Side-chain replacements in a nanobody modelled against a Kitasatospora CdiI domain protein

The starting design is a 118-residue nanobody that sits on a patch of helix and loop on its target, a CdiI immunity protein domain-containing protein from Kitasatospora, using framework residues as well as its three CDR loops. All structures and binding changes here are computed by a model that evaluates predicted interfaces, and none is measured.

Target sequence: MGWTAWDIPGWHDDPRLREFYKNAFHPELIDDIGVYRAEARAEDDHAARLRVSLDYLLERRPASVKEWWSLTRYSFRSEDELYAYLQELHDHFYGGRAEAPIAP

Starting nanobody: QVQLVESGGGLVQAGGSLRLSCAASRSTLSEYSVGWYRQAPGKQRELVADIFSRGRTSYADSVKGRFTIARDNAKNTAYLQMNSLKPEDTAVYYCNAIRFGRGVEELWGQGTQVTVSS

Here is the predicted structure of the unmutated complex.
Amino acid sequence: MGWTAWDIPGWHDDPRLREFYKNAFHPELIDDIGVYRAEARAEDDHAARLRVSLDYLLERRPASVKEWWSLTRYSFRSEDELYAYLQELHDHFYGGRAEAPIAP
Amino acid sequence: QVQLVESGGGLVQAGGSLRLSCAASRSTLSEYSVGWYRQAPGKQRELVADIFSRGRTSYADSVKGRFTIARDNAKNTAYLQMNSLKPEDTAVYYCNAIRFGRGVEELWGQGTQVTVSS
């Protein structure tokens, strides 16, 4: 059975989390993904869920590139490329990376 | 309110062809990235083809070489040409359109059934 966004922690409870994954990675918006940094770092339940969801993705690496394309419309060339990008995004939101990652 | 209308679905024998249409009534579809999704009973909805506003296309591996997504800006319509249909293609097909500029605007159709008999 394949992976869906339904498996992301918080997906059922947080409409803004659903919006983030469905829109922020879209090919026409992904160059501006850095605008979500403030939202990701806020001291509220949504920010906490966003961090948990991104940690889940990086820890489990559950989505194939095909499943990710179905969710976001962004087509990575491999799972390694997808998860490298997500790691750079995590570093930008929560770590020491000053600039938002550039989508390949 | 329905903003996209799919048509062209139906029953077809394996090996046959169908052309799905997605017409917009209140939006200029050429400004949108258009995607076709499908969902079979008991299965996850999956993207099968998309066409960006600037014309680039992408396809799921399961349909490459058989399906072609296109748009006709004069008719404000996007199409999915489906050739060499297989029973595995049986699903409800949904048209999706997304535009970014002054915020996100996403449009969905209500779906059209495609049934491929063996």
């Amino acid at each position: 059975m394949g992976w869906t966004a339904w498996d992301i922690p918080g997906w059922h409870d947080d409409p803004r989390l659903r919006e983030f994954y469905k829109n922020a990675f879209h090919p026409e918006l992904i160059d501006d993904i850095g605008v979500y940094r403030a939202e990701a770092r806020a001291e509220d339940d949504h920010a906490a869920r966003l961090r948990v969801s991104l940690d889940y993705l990086l820890e489990r690496r559950p989505a194939s590139v095909k499943e990710w394309w179905s969710l976001t419309r962004y087509s990575f060339r491999s799972e390694d490329e997808l998860y490298a990008y997500l790691q750079e995004l995590h570093d930008h939101f929560y770590g020491g990376r000053a600039e938002a990652p550039i989508a390949p | 309110q329905v903003q996209l209308v799919e048509s062209g679905g139906g029953l077809v024998q394996a090996g046959g062809s169908l052309r799905l249409s997605c017409a917009a009534s209140r939006s200029t579809l050429s400004e949108y990235s258009v995607g076709w999704y499908r969902q079979a009973p008991g299965k996850q909805r999956e993207l099968v083809a998309d066409i960006f506003s600037r014309g680039r296309t992408s396809y799921a591996d399961s349909v490459k070489g058989r399906f072609t997504i296109a748009r006709d800006n004069a008719k404000n319509t996007a199409y999915l040409q489906m050739n060499s249909l297989k029973p595995e293609d049986t699903a409800v097909y949904y048209c999706n359109a997304i535009r970014f500029g002054r915020g996100v605007e996403e449009l969905w159709g209500q779906g059209t059934q495609v049934t491929v008999s063996s």

Numbering is sequential along each chain and follows no antibody scheme. The target loop bearing H26, P27, E28 and L29 meets nanobody S33 in CDR1, F52 and S53 in CDR2, and F100 in CDR3. Target W69 and S70, in a helix, and the nearby R73 meet framework Y37 and L47, CDR2 D50 and S58, and CDR3 N96. Nanobody Q44 and V104 rest on target T4 and N23, respectively. Each candidate makes replacements in the baseline, the best design at that point, and is compared with it.

The first candidate combines D50Y and S58W in CDR2 and ranks far lower. In the baseline, both residues lie against target W69, and D50 also hydrogen-bonds to it and forms a salt bridge with target R73. The candidate has no reliable placement, so its contacts are unknown. Two large rings may crowd W69, but their effects cannot be separated.

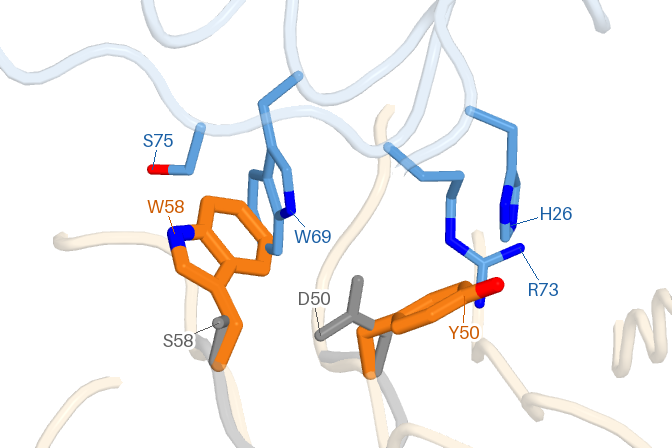
D50Y and S58W laid onto the earlier pose near target H26, W69, R73 and S75, with old side chains gray, new ones orange and target residues blue. Here and below, any dashes link polar atoms that lie close in one sampled model; the description keeps to bonds found in a majority of the models.

With S33E in CDR1, predicted affinity decreases sharply. The serine hydrogen-bonds to target E28, whereas the glutamate variant cannot be positioned with confidence. A longer, negatively charged side chain facing another carboxylate is a likely cause.

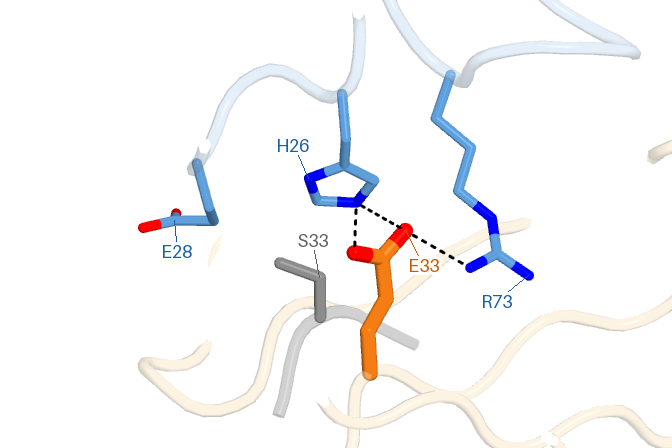
S33E with target H26, E28 and R73.

The pair D50A and Y59A scores far below the baseline. Alanine cannot reproduce the polar bonds of D50 to target W69 and R73, while Y59 only grazes W69 to begin with. No dependable complex emerges, and either lost interface contact or lost support within CDR2 could be responsible.

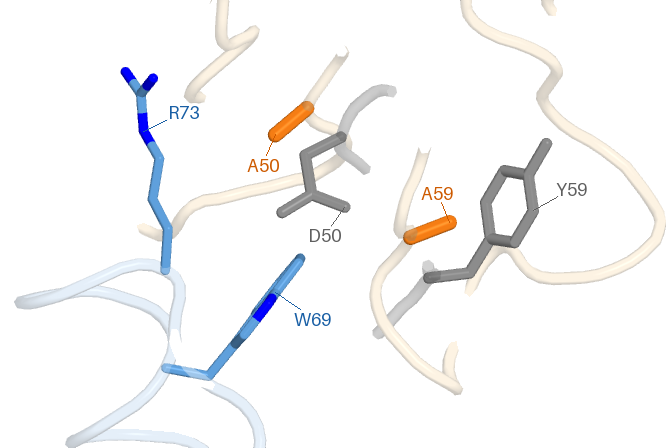
D50A and Y59A with target W69 and R73.

D50S together with F100P is strongly disfavored by the calculation, which leaves the binding geometry unresolved. Serine removes the charge that pairs with target R73. Proline removes the ring that covers target H26, E28 and L29, and it restricts the CDR3 backbone, so both parts of the site are plausibly disturbed.

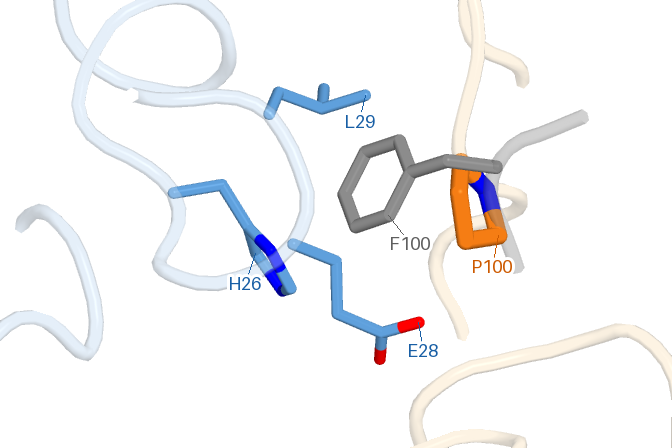
F100P with target H26, E28 and L29.

F52L and R54K, both in CDR2, bring a large increase in predicted affinity and enter the baseline. Leucine lies against target P27, as phenylalanine did. K54 just reaches target E28, where arginine had no consistent target contact. A smaller hydrophobic group may sit more easily on the proline, and lysine complements the acidic E28, but such modest contact changes explain neither the size of the gain nor which replacement supplies it.

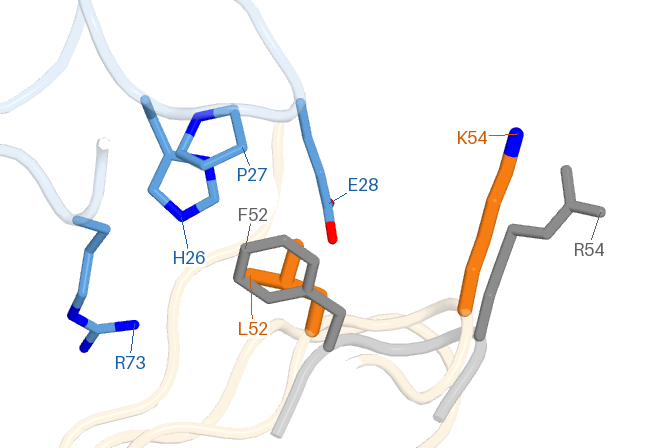
F52L and R54K with target H26, P27, E28 and R73.

A candidate carrying L52F and S53T ranks lower. The restored phenylalanine still contacts target P27. Threonine keeps the serine's backbone and side-chain hydrogen bonds to target E28 and adds packing against it. Since these contacts survive, extra bulk beside the loop is only a tentative explanation.

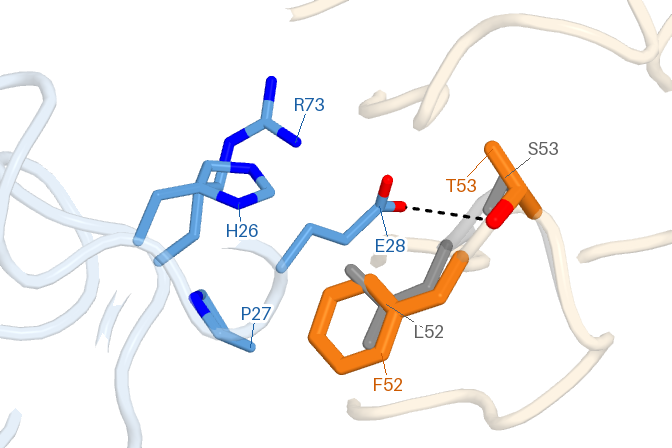
L52F and S53T with target H26, P27, E28 and R73.

Pairing L52F with S58A also scores below the baseline. Position 52 stays on target P27 and position 58 on target W69, and framework E46 gains a salt bridge to target K66. The contacts do not account for the decline. The shared L52F in this and the preceding candidate suggests a preference for leucine, although neither isolates it.

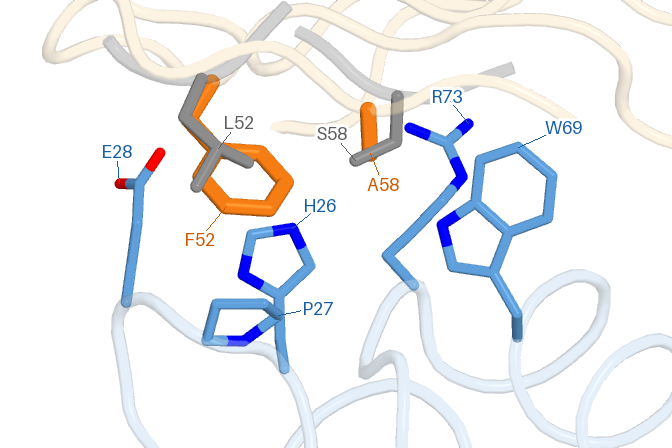
L52F and S58A with target H26, P27, E28, W69 and R73.

V104H and E106Y in CDR3 are predicted to be tolerated, with essentially no change in rank, and are not retained. Histidine takes over the valine's packing on target N23. Position 106 exchanges a salt bridge to target K22 for a hydrogen bond to N23, and nanobody S33 switches its hydrogen bond from target E28 to H26. These polar exchanges may roughly cancel.

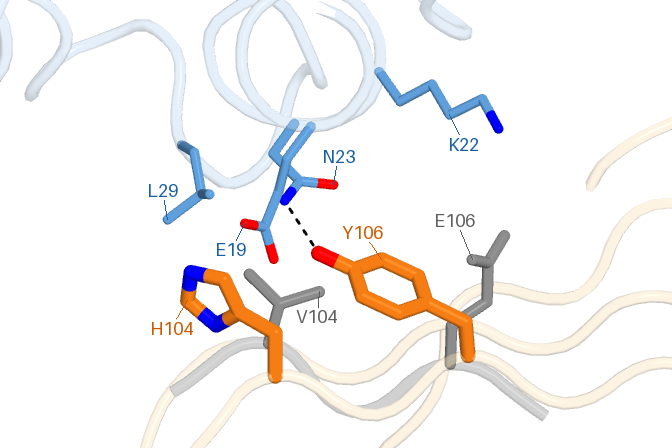
V104H and E106Y with target E19, K22, N23 and L29.

The combination of D50L and Y59M is favored by the calculation and becomes the baseline. By this stage D50 lies against target W69 and R73 without its original polar bonds, and leucine keeps the contact with R73. M59, like the tyrosine, only brushes W69. Elsewhere, nanobody S58 gains a hydrogen bond to W69, while E46 and E106 form salt bridges with target K66 and R73, respectively. Leucine may suit the nonpolar stem of the arginine while E106 meets its charge, though Y59M could also contribute.

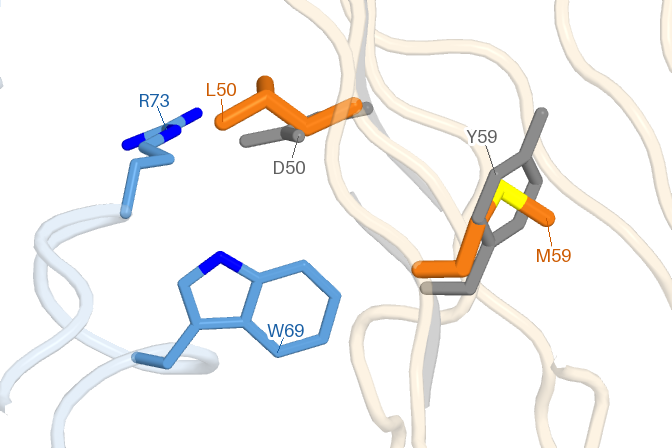
D50L and Y59M with target W69 and R73.

Predicted affinity falls steeply with S33F and E106D, and the model finds no trustworthy arrangement. Phenylalanine cannot make the serine's hydrogen bond to target E28 and needs much more room. Aspartate preserves the charge at 106 but may be too short to reach target R73. Either could explain the loss.

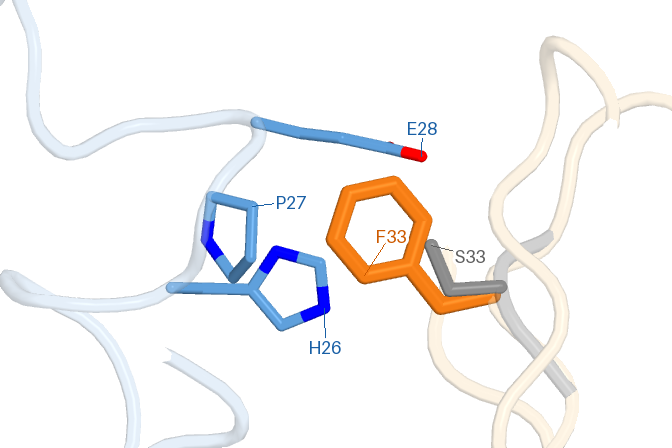
S33F laid onto the earlier pose near target H26, P27 and E28.

F100I alone ranks lower. The phenylalanine spans target N23, H26, E28 and L29, whereas isoleucine reaches only E28 and L29. Framework L47 also loses contact with target R73, although E106 gains a salt bridge to target K22. A broad, flat ring appears to cover this surface better than a compact, branched side chain.

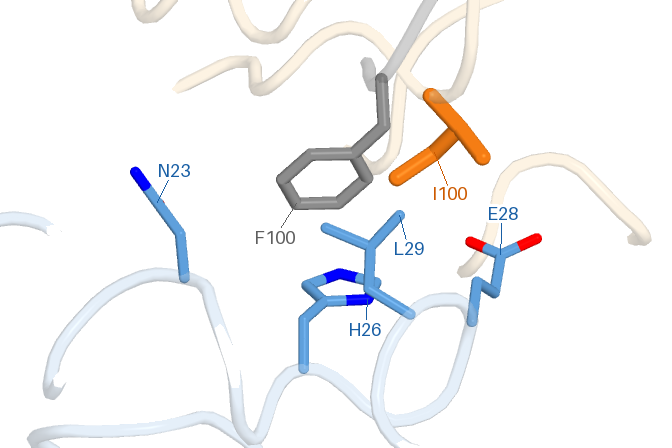
F100I with target N23, H26, E28 and L29.

The single replacement S58M increases predicted affinity and is carried forward. Methionine gives up the serine's hydrogen bond to target W69 but packs against both W69 and P27. Nanobody L50 gains packing on W69 and L47 gains a backbone hydrogen bond to it, while A60 loses its contact with that residue. The flexible, nonpolar side chain probably helps by joining the loop and helix parts of the site.

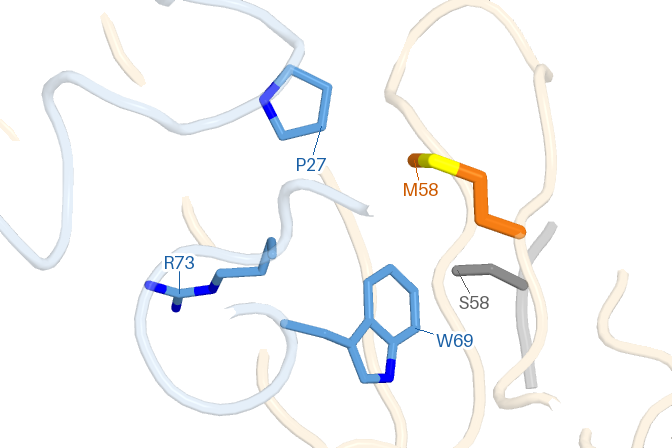
S58M with target P27, W69 and R73.

L52F with M58E scores far below this baseline and yields no credible docked structure. L52 now lies against target P27 and E28, next to the M58 contacts on P27 and W69. Placing a carboxylate against those nonpolar rings is probably costly, and the larger residue at 52 may add to the penalty.

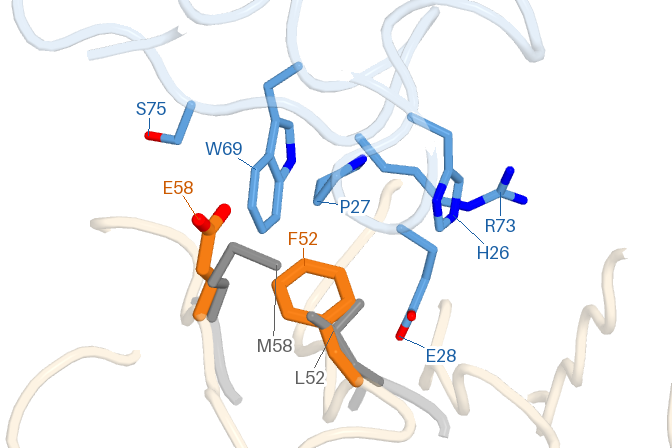
L52F and M58E with target H26, P27, E28, W69, R73 and S75.

L52K by itself is predicted to be severely damaging. Leucine packs against target P27 and E28, but the position of the lysine variant is too uncertain to assign contacts. Although a positive charge might seem to suit E28, the result suggests that nonpolar contact with the proline matters more here.

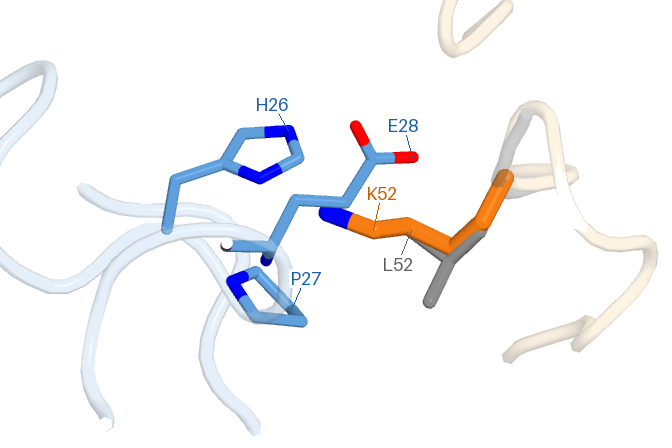
L52K laid onto the earlier pose near target H26, P27 and E28.

The calculation disfavors S53G combined with F100L. Glycine retains the backbone hydrogen bond to target E28 but loses the side-chain one, and leucine keeps target H26 and L29 while losing N23 and E28. Nanobody K54 gains packing and a backbone hydrogen bond with E28, and A60 returns to target W69. However, L47 loses its hydrogen bond to W69, L50 its packing there, and M58 its contact with target P27. Either smaller side chain could loosen the fit.

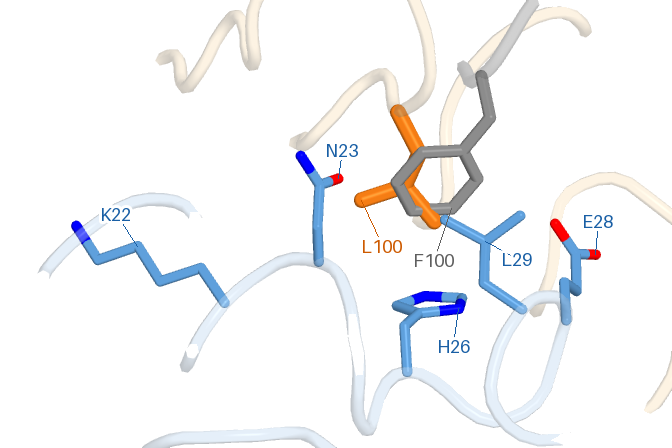
F100L with target K22, N23, H26, E28 and L29.

With L50S alone, predicted affinity decreases. Leucine rests on both target W69 and R73, while serine only skims W69. Nanobody A60 regains contact with W69, but the L47 backbone bond to W69 and the M58 contact with target P27 disappear. This isolates a benefit of leucine over serine, probably from filling the space beside the tryptophan and arginine.

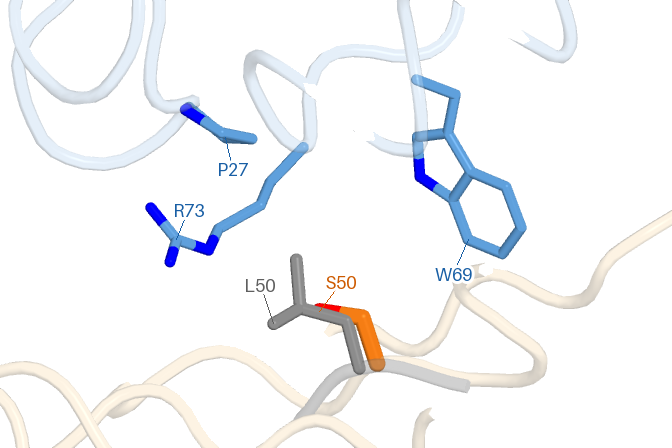
L50S with target P27, W69 and R73.

The candidate with L52Y and M58F ranks far lower, and the nanobody shifts on the target. Both positions leave target P27, along with their respective contacts on E28 and W69. Tyrosine instead lies against target L58 and E59 and hydrogen-bonds to Q87, while phenylalanine meets target Q87 and D91. The bonds from nanobody S33 to target H26, E46 to K66 and L47 to W69 are lost. The original site may not accommodate both rings together.

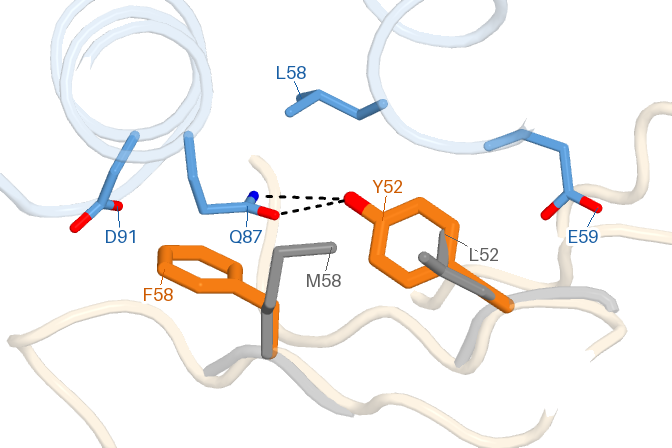
L52Y and M58F with target L58, E59, Q87 and D91, the old nanobody laid onto the new pose.

The best design overall is the baseline established by S58M, which carries D50L, F52L, R54K, S58M and Y59M, all in CDR2. It ranks far above the starting design, and its interface is predicted with confidence.

Final nanobody: QVQLVESGGGLVQAGGSLRLSCAASRSTLSEYSVGWYRQAPGKQRELVALILSKGRTMMADSVKGRFTIARDNAKNTAYLQMNSLKPEDTAVYYCNAIRFGRGVEELWGQGTQVTVSS

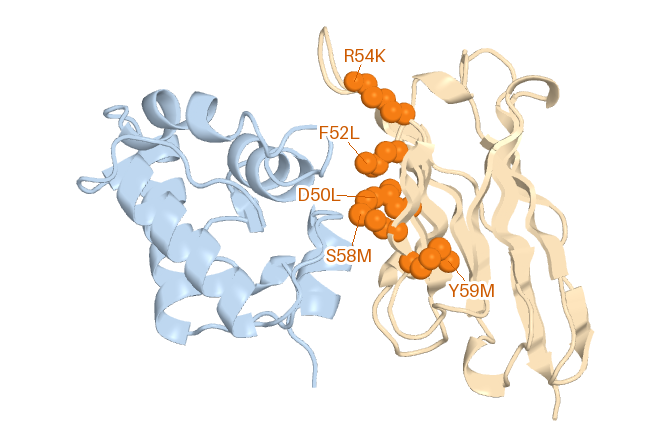
The whole final complex, with the target pale blue, the nanobody pale orange and side chains that differ from the start shown as orange spheres.

For this target, the predictions favor medium-sized, nonpolar side chains across P27, W69 and R73, supplied by nanobody L50, L52 and M58. They also favor an aromatic ring at 100 spanning target N23, H26, E28 and L29. Small hydroxyl side chains at 33 and 53 provide hydrogen bonds to H26 and E28. Around this core, the best model retains L47 on target W69, S70 and R73, hydrogen bonds from Y37 and N96 to R73, Q44 against the target's N-terminus, and salt bridges from E46 to K66 and E106 to R73. K54 and M59 arrive in favorable pairs, but their individual value is unknown.

The clearest replacements to avoid, on these predictions, are glutamate at 33, lysine at 52, serine in place of L50 and isoleucine in place of F100. Aromatic residues at 33, 50, 52 or 58, glutamate at 58, and leucine or proline at 100 are also disfavored, though only in combination with other changes.